# Editing a minibinder against phage tail protein E

The target is phage tail protein E from Gammaproteobacteria, or possibly one domain of it: MSISITLNFPITLGTGEVLDTLSVRRAKVKDIRKMSEHKNDADKEMHLLSSLTGLVPEDLDNLDISDYAKLQEVMKEMAAGK

The starting binder has 74 residues: SREELIRELEELFALAKSTPDSDLESLERKLIEAIEAGASSEELEEIAEYYASKMSFLGSIFAGMAINIIREHS

The two are predicted to dock like this:
């Protein structure tokens, strides 16, 4: 099951496609273990979010900060079982 | 059981050790101490939510996972 996030500021992917929603799958323990292979916290976060959204880091870097904050909030809710 | 709850929390925090956050270490200690003191599930969740509100993004993910574990044992 995935959660859909409507972007305040759509992004253009490296393919040229314009994306106005993010689809975020639920995280599993294996995703947490895989992110833990990275030493840097920023890299951990980027790889976790990249895996769950299906976006490459370059595309995630293009998100407006308000949309990135929406993604973070969804992740926190999912971790607490919401 | 309380022993099972402690075991599951310890496993979670062992996984979290690769994500250094001093509040995560404090949270683990506070939760274990509270469980041993007989705290209710509601009290344990309040502790975890307090720490989650102060943490980095990654720390708050682990705090949320702890809340879910606590609820499953209530």
């Amino acid at each position: 099951m995935s959660i859909s996030i409507t972007l305040n500021f759509p992004i253009t992917l490296g393919t040229g496609e314009v994306l106005d929603t993010l689809s975020v799958r639920r995280a599993k323990v294996k995703d947490i273990r895989k992110m833990s292979e990275h030493k840097n916290d920023a890299d951990k976060e980027m790889h976790l979010l990249s895996s769950l959204t299906g976006l490459v880091p370059e595309d995630l870097d293009n998100l407006d900060i308000s949309d990135y904050a929406k993604l973070q909030e969804v992740m926190k809710e999912m971790a607490a079982g919401k | 059981s309380r022993e099972e709850l402690i075991r599951e929390l310890e496993e979670l925090f062992a996984l979290a050790k690769s994500t250094p956050d001093s509040d995560l270490e404090s949270l683990e200690r506070k939760l274990i101490e509270a469980i041993e003191a007989g705290a209710s599930s509601e009290e344990l969740e309040e502790i975890a939510e307090y720490y989650a509100s102060k943490m980095s993004f990654l720390g708050s993910i682990f705090a949320g996972m702890a809340i879910n574990i606590i609820r499953e044992h209530s």

The largely helical target site mixes hydrophobic residues (Ile32, Met35, Met75, Ala79) with charged ones (Asp41, Lys44, Glu45, Lys76). The binder meets it with its first and fourth helices. All structures and outcomes here are computed, with no affinity measurements behind them. Each round edits the current lead, the best design so far.

## Round 1: serine 18 to leucine, isoleucine 61 to leucine, glycine 64 to isoleucine, methionine 65 to leucine

Problem: Binder Ser18 hydrogen-bonds to target Ser36 and Lys44, while Ile61, Met65 and, faintly, Gly64 touch target Ala79. Does this variant retain, exceed or fall short of the starting design's binding?

Solution: It is predicted to fall short and is dropped. No reliable bound structure emerges, so crowding from the bulkier residues at 18 and 64 is only a guess.

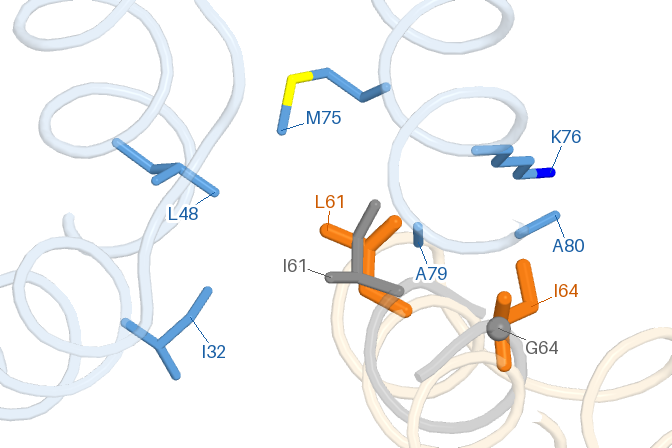
Isoleucine 61 to leucine and glycine 64 to isoleucine, old side chains gray and new orange, with target Met75, Lys76 and Ala79 in blue. Throughout, dashed lines are the polar contacts of just the one model drawn; only those that persist from model to model count as bonds in the text.

## Round 2: proline 20 to serine, isoleucine 61 to leucine, arginine 71 to lysine

Problem: Binder Pro20, in a loop, has no stable contact, Ile61 rests against target Met75, Lys76 and Ala79, and Arg71 hydrogen-bonds to target Ala80's backbone. Is this variant predicted to bind more strongly?

Solution: Yes, it appears to, and it becomes the current lead. Ser20 gains a backbone hydrogen bond to target Asp41, plausibly because serine has the backbone NH that proline lacks. Leu61 keeps the same partners, though Lys71 only grazes target Ala80 and Ser18 loses its bond to target Ser36.

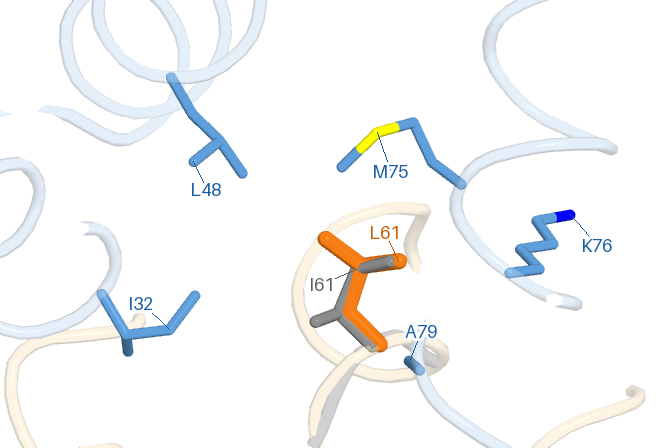
Isoleucine 61 to leucine, with target Met75, Lys76 and Ala79.

## Round 3: phenylalanine 57 to alanine, methionine 65 to arginine, asparagine 68 to histidine

Problem: On the binder's fourth helix, Phe57 contacts target Glu45, Gln72, Met75 and Lys76, Met65 meets target Ile32 and Ala79, and Asn68 meets target Ala80. If built, would this variant beat the current lead?

Solution: Probably not; predicted binding is far weaker. Its placement is uncertain, but removing a broad ring and putting a charge beside hydrophobic residues could both be costly.

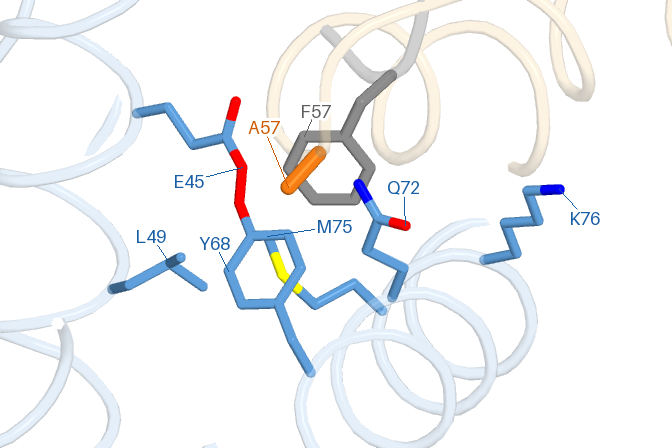
Phenylalanine 57 to alanine, with target Glu45, Gln72 and Met75.

## Round 4: glutamate 4 to arginine, serine 18 to valine, threonine 19 to valine, methionine 65 to phenylalanine

Problem: Binder Glu4 has no stable contact, Ser18 makes a backbone hydrogen bond to target Lys44, Thr19 grazes target Asp41, and Met65 both touches and hydrogen-bonds to target Ala79. Is this variant better, worse or the same?

Solution: Better, by prediction, and all four edits carry forward. Val18 keeps the backbone bond and adds packing against target Met35, which Val19 brushes. Phe65 touches target Ala79 without the hydrogen bond, and Phe57 reaches target Leu49. Added hydrophobic contact may outweigh the losses, though no edit is isolated.

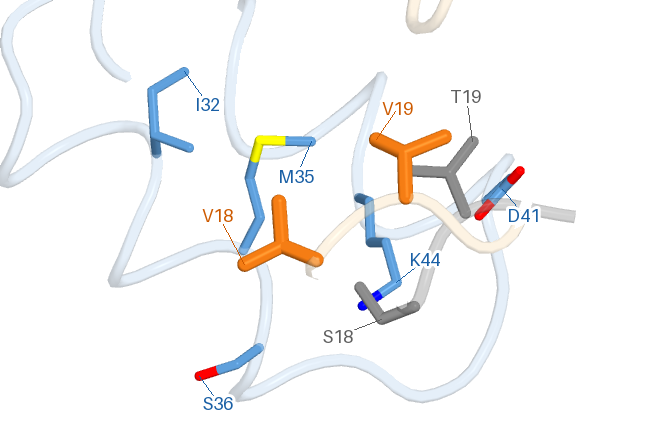
Serine 18 and threonine 19 to valine, with target Met35, Asp41 and Lys44.

## Round 5: valine 18 to methionine, phenylalanine 57 to histidine, phenylalanine 65 to alanine, lysine 71 to glycine

Problem: Binder Val18, Phe57 and Phe65 cover target Met35, Met75 and Ala79 respectively, and Lys71 now hydrogen-bonds to target Ala80. Do these edits reduce binding?

Solution: Yes, predicted binding drops sharply, and the current lead stays. There is no dependable structure to inspect, but trading two phenyl rings for smaller or more polar groups probably sacrifices hydrophobic packing.

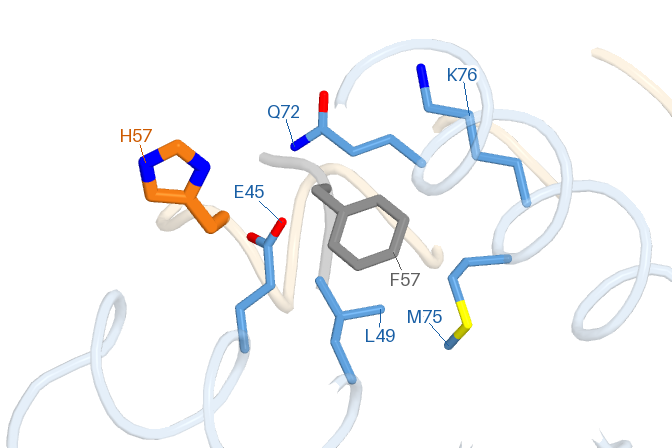
Phenylalanine 57 to histidine, with target Glu45, Leu49 and Met75.

## Round 6: serine 60 to glutamate, phenylalanine 65 to methionine

Problem: Binder Ser60 lies against target Lys76, and Phe65 against target Ala79. How would these edits change the interaction?

Solution: They are expected to weaken it greatly, and neither is kept. Yet Glu60 forms a salt bridge with target Lys76, and Met65 regains its backbone bond to target Ala79. Meanwhile Phe57 loses target Leu49, and Lys71 its bond to target Ala80. The salt bridge may not repay those losses and the cost of pulling water from two charges.

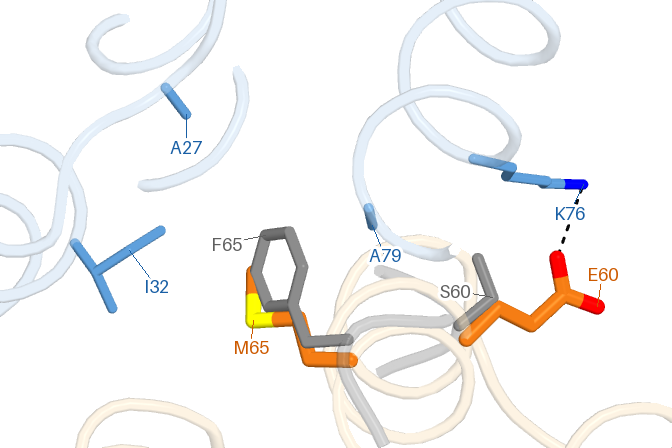
Serine 60 to glutamate and phenylalanine 65 to methionine, with target Lys76 and Ala79.

## Round 7: glycine 64 to leucine, asparagine 68 to leucine

Problem: Binder Gly64 and Asn68 only skim the target around Ala79 and Ala80. Determine whether this variant retains, exceeds or falls short of the current lead's binding.

Solution: It falls far short in the prediction. Leu64 packs against target Lys76, Ala79 and Ala80, and Leu68 against target Ala80 and Gly81, but Lys71 loses its hydrogen bond. The extra bulk may keep the helix from sitting close.

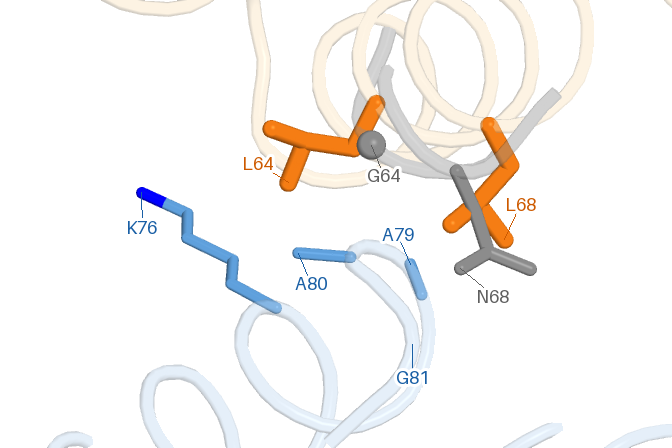
Glycine 64 and asparagine 68 to leucine, with target Lys76, Ala79 and Ala80.

## Round 8: serine 60 to alanine, glutamate 72 to glutamine

Problem: Binder Ser60 touches target Lys76, while binder Glu72 has no lasting contact. Is this variant predicted to bind more strongly?

Solution: Yes, it appears to, and it becomes the current lead. Ala60 still touches target Lys76 and binder Gln72 finds no steady partner, so contacts don't explain the gain. Alanine's preference for helices may contribute.

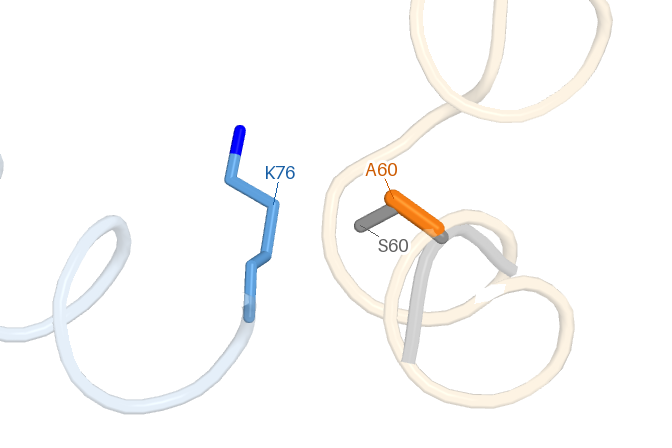
Serine 60 to alanine, with target Lys76.

## Round 9: leucine 15 to asparagine, valine 19 to isoleucine, phenylalanine 62 to isoleucine

Problem: Binder Leu15, on the first helix, meets target Val29 and Arg33, Val19 brushes target Met35, and Phe62 meets target Ile32. Assuming this variant were built, would it beat the current lead?

Solution: Probably not; it is computed to be far weaker. Asn15 loses target Arg33, while Ile62 keeps its partner. Ile19 settles on target Met35, but Val18 loses both that residue and its bond to target Lys44, suggesting a less favorably seated first helix.

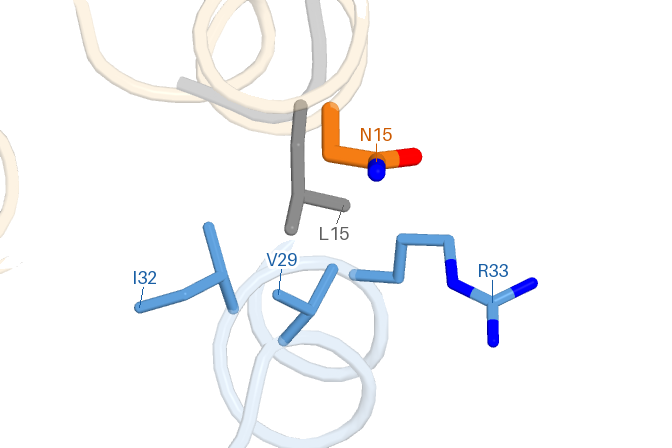
Leucine 15 to asparagine, with target Val29, Ile32 and Arg33.

## Round 10: valine 18 to tryptophan, phenylalanine 57 to glutamine, glycine 64 to phenylalanine, asparagine 68 to methionine

Problem: Binder Val18 contacts target Met35, Phe57 spans target Leu49 and Met75, and Gly64 and Asn68 lie by target Ala80. Is binding better, worse or the same?

Solution: Far worse, by prediction, with no trustworthy bound arrangement. Large rings at 18 and 64 may crowd the interface, while polar Gln57 likely replaces phenylalanine poorly.

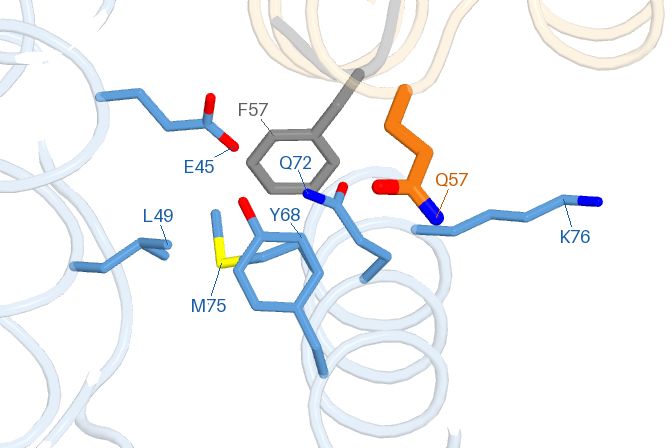
Phenylalanine 57 to glutamine, with target Glu45, Leu49 and Met75.

## Round 11: leucine 15 to glycine, valine 18 to serine, serine 20 to proline, phenylalanine 65 to methionine

Problem: Binder Leu15, Val18 and Phe65 touch target Val29, Met35 and Ala79 respectively, and Ser20 hydrogen-bonds to target Asp41. Do these edits reduce binding?

Solution: Yes, modelled binding falls steeply, and the variant cannot be placed reliably. Glycine and serine offer less hydrophobic surface, and proline cannot donate a backbone hydrogen bond. Any of these could matter.

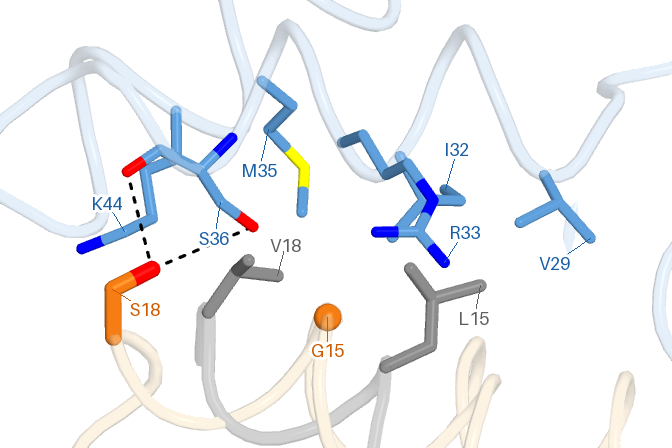
Leucine 15 to glycine and valine 18 to serine, with target Val29, Arg33 and Met35.

## Round 12: alanine 39 to leucine, glutamate 46 to arginine

Problem: Binder Ala39, in a loop, and Glu46, on the third helix, make no stable target contact. How would these edits change the interaction?

Solution: They likely wouldn't; predicted binding is comparable, and the current lead stays. Neither new side chain engages the target, which probably explains the tie.

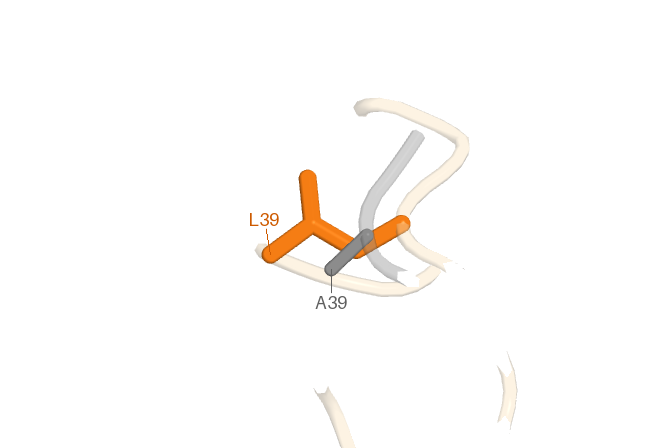
Alanine 39 to leucine, with no target residue close enough to draw.

## Round 13: valine 18 to alanine, phenylalanine 57 to methionine, leucine 61 to tyrosine, phenylalanine 65 to tyrosine

Problem: Binder Val18 meets target Met35, Phe57 and Leu61 share target Met75 and Lys76, and Phe65 meets target Ala79. Does this variant retain, exceed or fall short of the current lead's binding?

Solution: It is predicted to fall far short, and its contacts are unresolved. Alanine and methionine may leave gaps, while the tyrosines may push hydroxyls into hydrophobic surroundings.

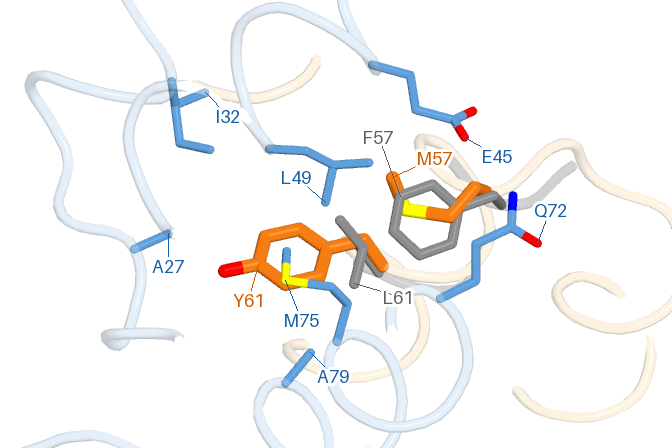
Phenylalanine 57 to methionine and leucine 61 to tyrosine, with target Ile32, Leu49 and Met75.

## Round 14: leucine 58 to asparagine, glycine 64 to asparagine, phenylalanine 65 to methionine, lysine 71 to alanine

Problem: Binder Leu58 nestles against target Met35, Asp41 and Glu45, Gly64 and Phe65 lie by target Ala79, and Lys71 bonds to target Ala80. Is this variant predicted to bind more strongly?

Solution: No, it appears far weaker. Asn58 trades packing for a hydrogen bond to target Asp41's backbone, Asn64 adds packing, and Met65 still touches target Ala79. The hydrogen bonds from binder positions 20 and 71 vanish. One new polar bond seems poor compensation.

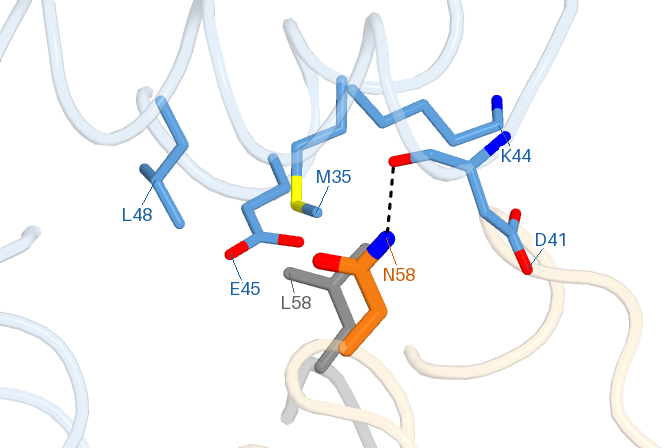
Leucine 58 to asparagine, with target Met35, Asp41 and Glu45.

## Round 15: alanine 14 to glutamate, serine 22 to proline, aspartate 23 to leucine, isoleucine 35 to valine

Problem: These residues, on the binder's first and second helices, have no lasting target contacts. If built, would this variant beat the current lead?

Solution: Most likely, yes; predicted binding improves, and the edits carry forward. None of the new residues engages the target, but binder Ser20 gains another hydrogen bond to target Asp41. Nearby Pro22 and Leu23 might help position that loop, though neither is tested alone.

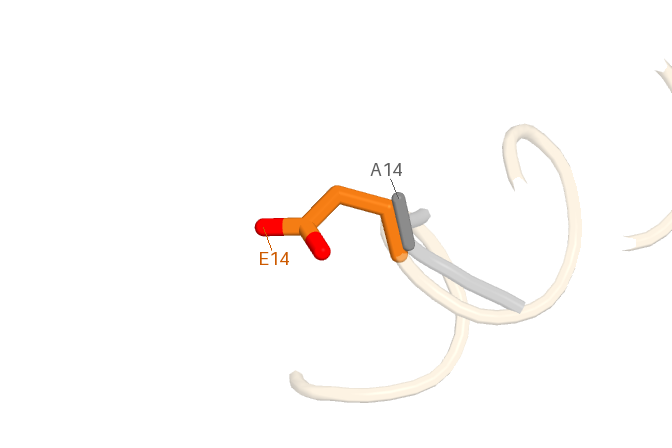
Alanine 14 to glutamate, with no target residue close enough to draw.

## Round 16: leucine 58 to arginine, leucine 61 to tryptophan

Problem: Binder Leu58 contacts target Met35, Asp41 and Glu45, and Leu61 contacts target Met75 and Lys76. Is this variant better, worse or the same?

Solution: Far worse in predicted binding, with no convincing bound structure. Although arginine could complement the two acids, both replacements may be too large for spaces that leucine fills.

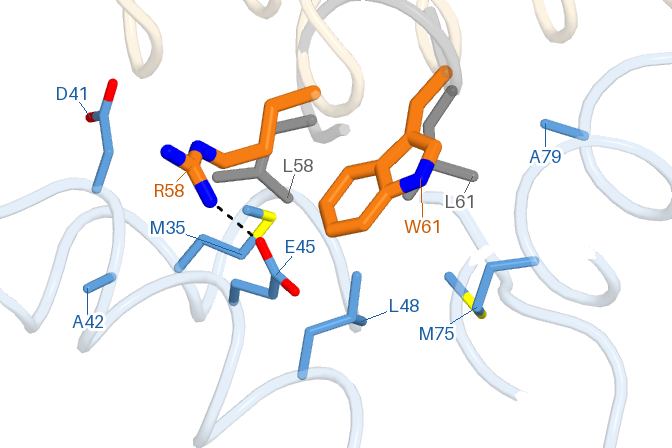
Leucine 58 to arginine and leucine 61 to tryptophan, with target Asp41, Glu45 and Met75.

## The final design

The best design comes from round 15 and also carries the edits of rounds 2, 4 and 8. It is predicted to bind far better than the start, with a confidently modelled interface.

Its sequence is: SRERLIRELEELFELAKVVSDPLLESLERKLIEAVEAGASSEELEEIAEYYASKMSFLGALFAGFAINIIKQHS

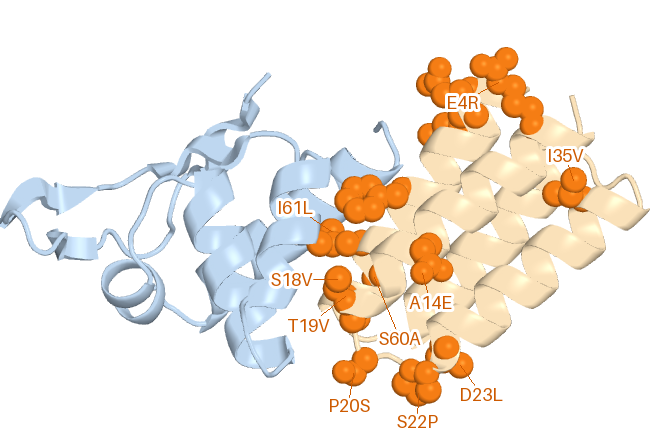
The final complex, target pale blue and binder pale orange, with side chains that differ from the start as orange spheres.

## What this target wants

The predictions favor a hydrophobic face on the binder's fourth helix: Phe57 against target Leu49 and Met75, Leu58 against target Met35, Leu61 against target Met75, Phe62 against target Ile32, and Phe65 against target Ala79. Small residues suit binder positions 60 and 64.

On the first helix, they favor aliphatic Leu15 and Val18, covering target Val29 and Met35. Hydrogen bonds complete the interface, from binder Val18, Ser20 and Lys71 to target Lys44, Asp41 and Ala80 respectively.

Because edits come in groups, single-position lessons remain inferences. Still, the predictions argue against replacing binder Phe57, making 15 or 58 polar, or putting large rings at 18, 61 or 64. They also disfavor adding a salt bridge or extra packing at the expense of existing contacts.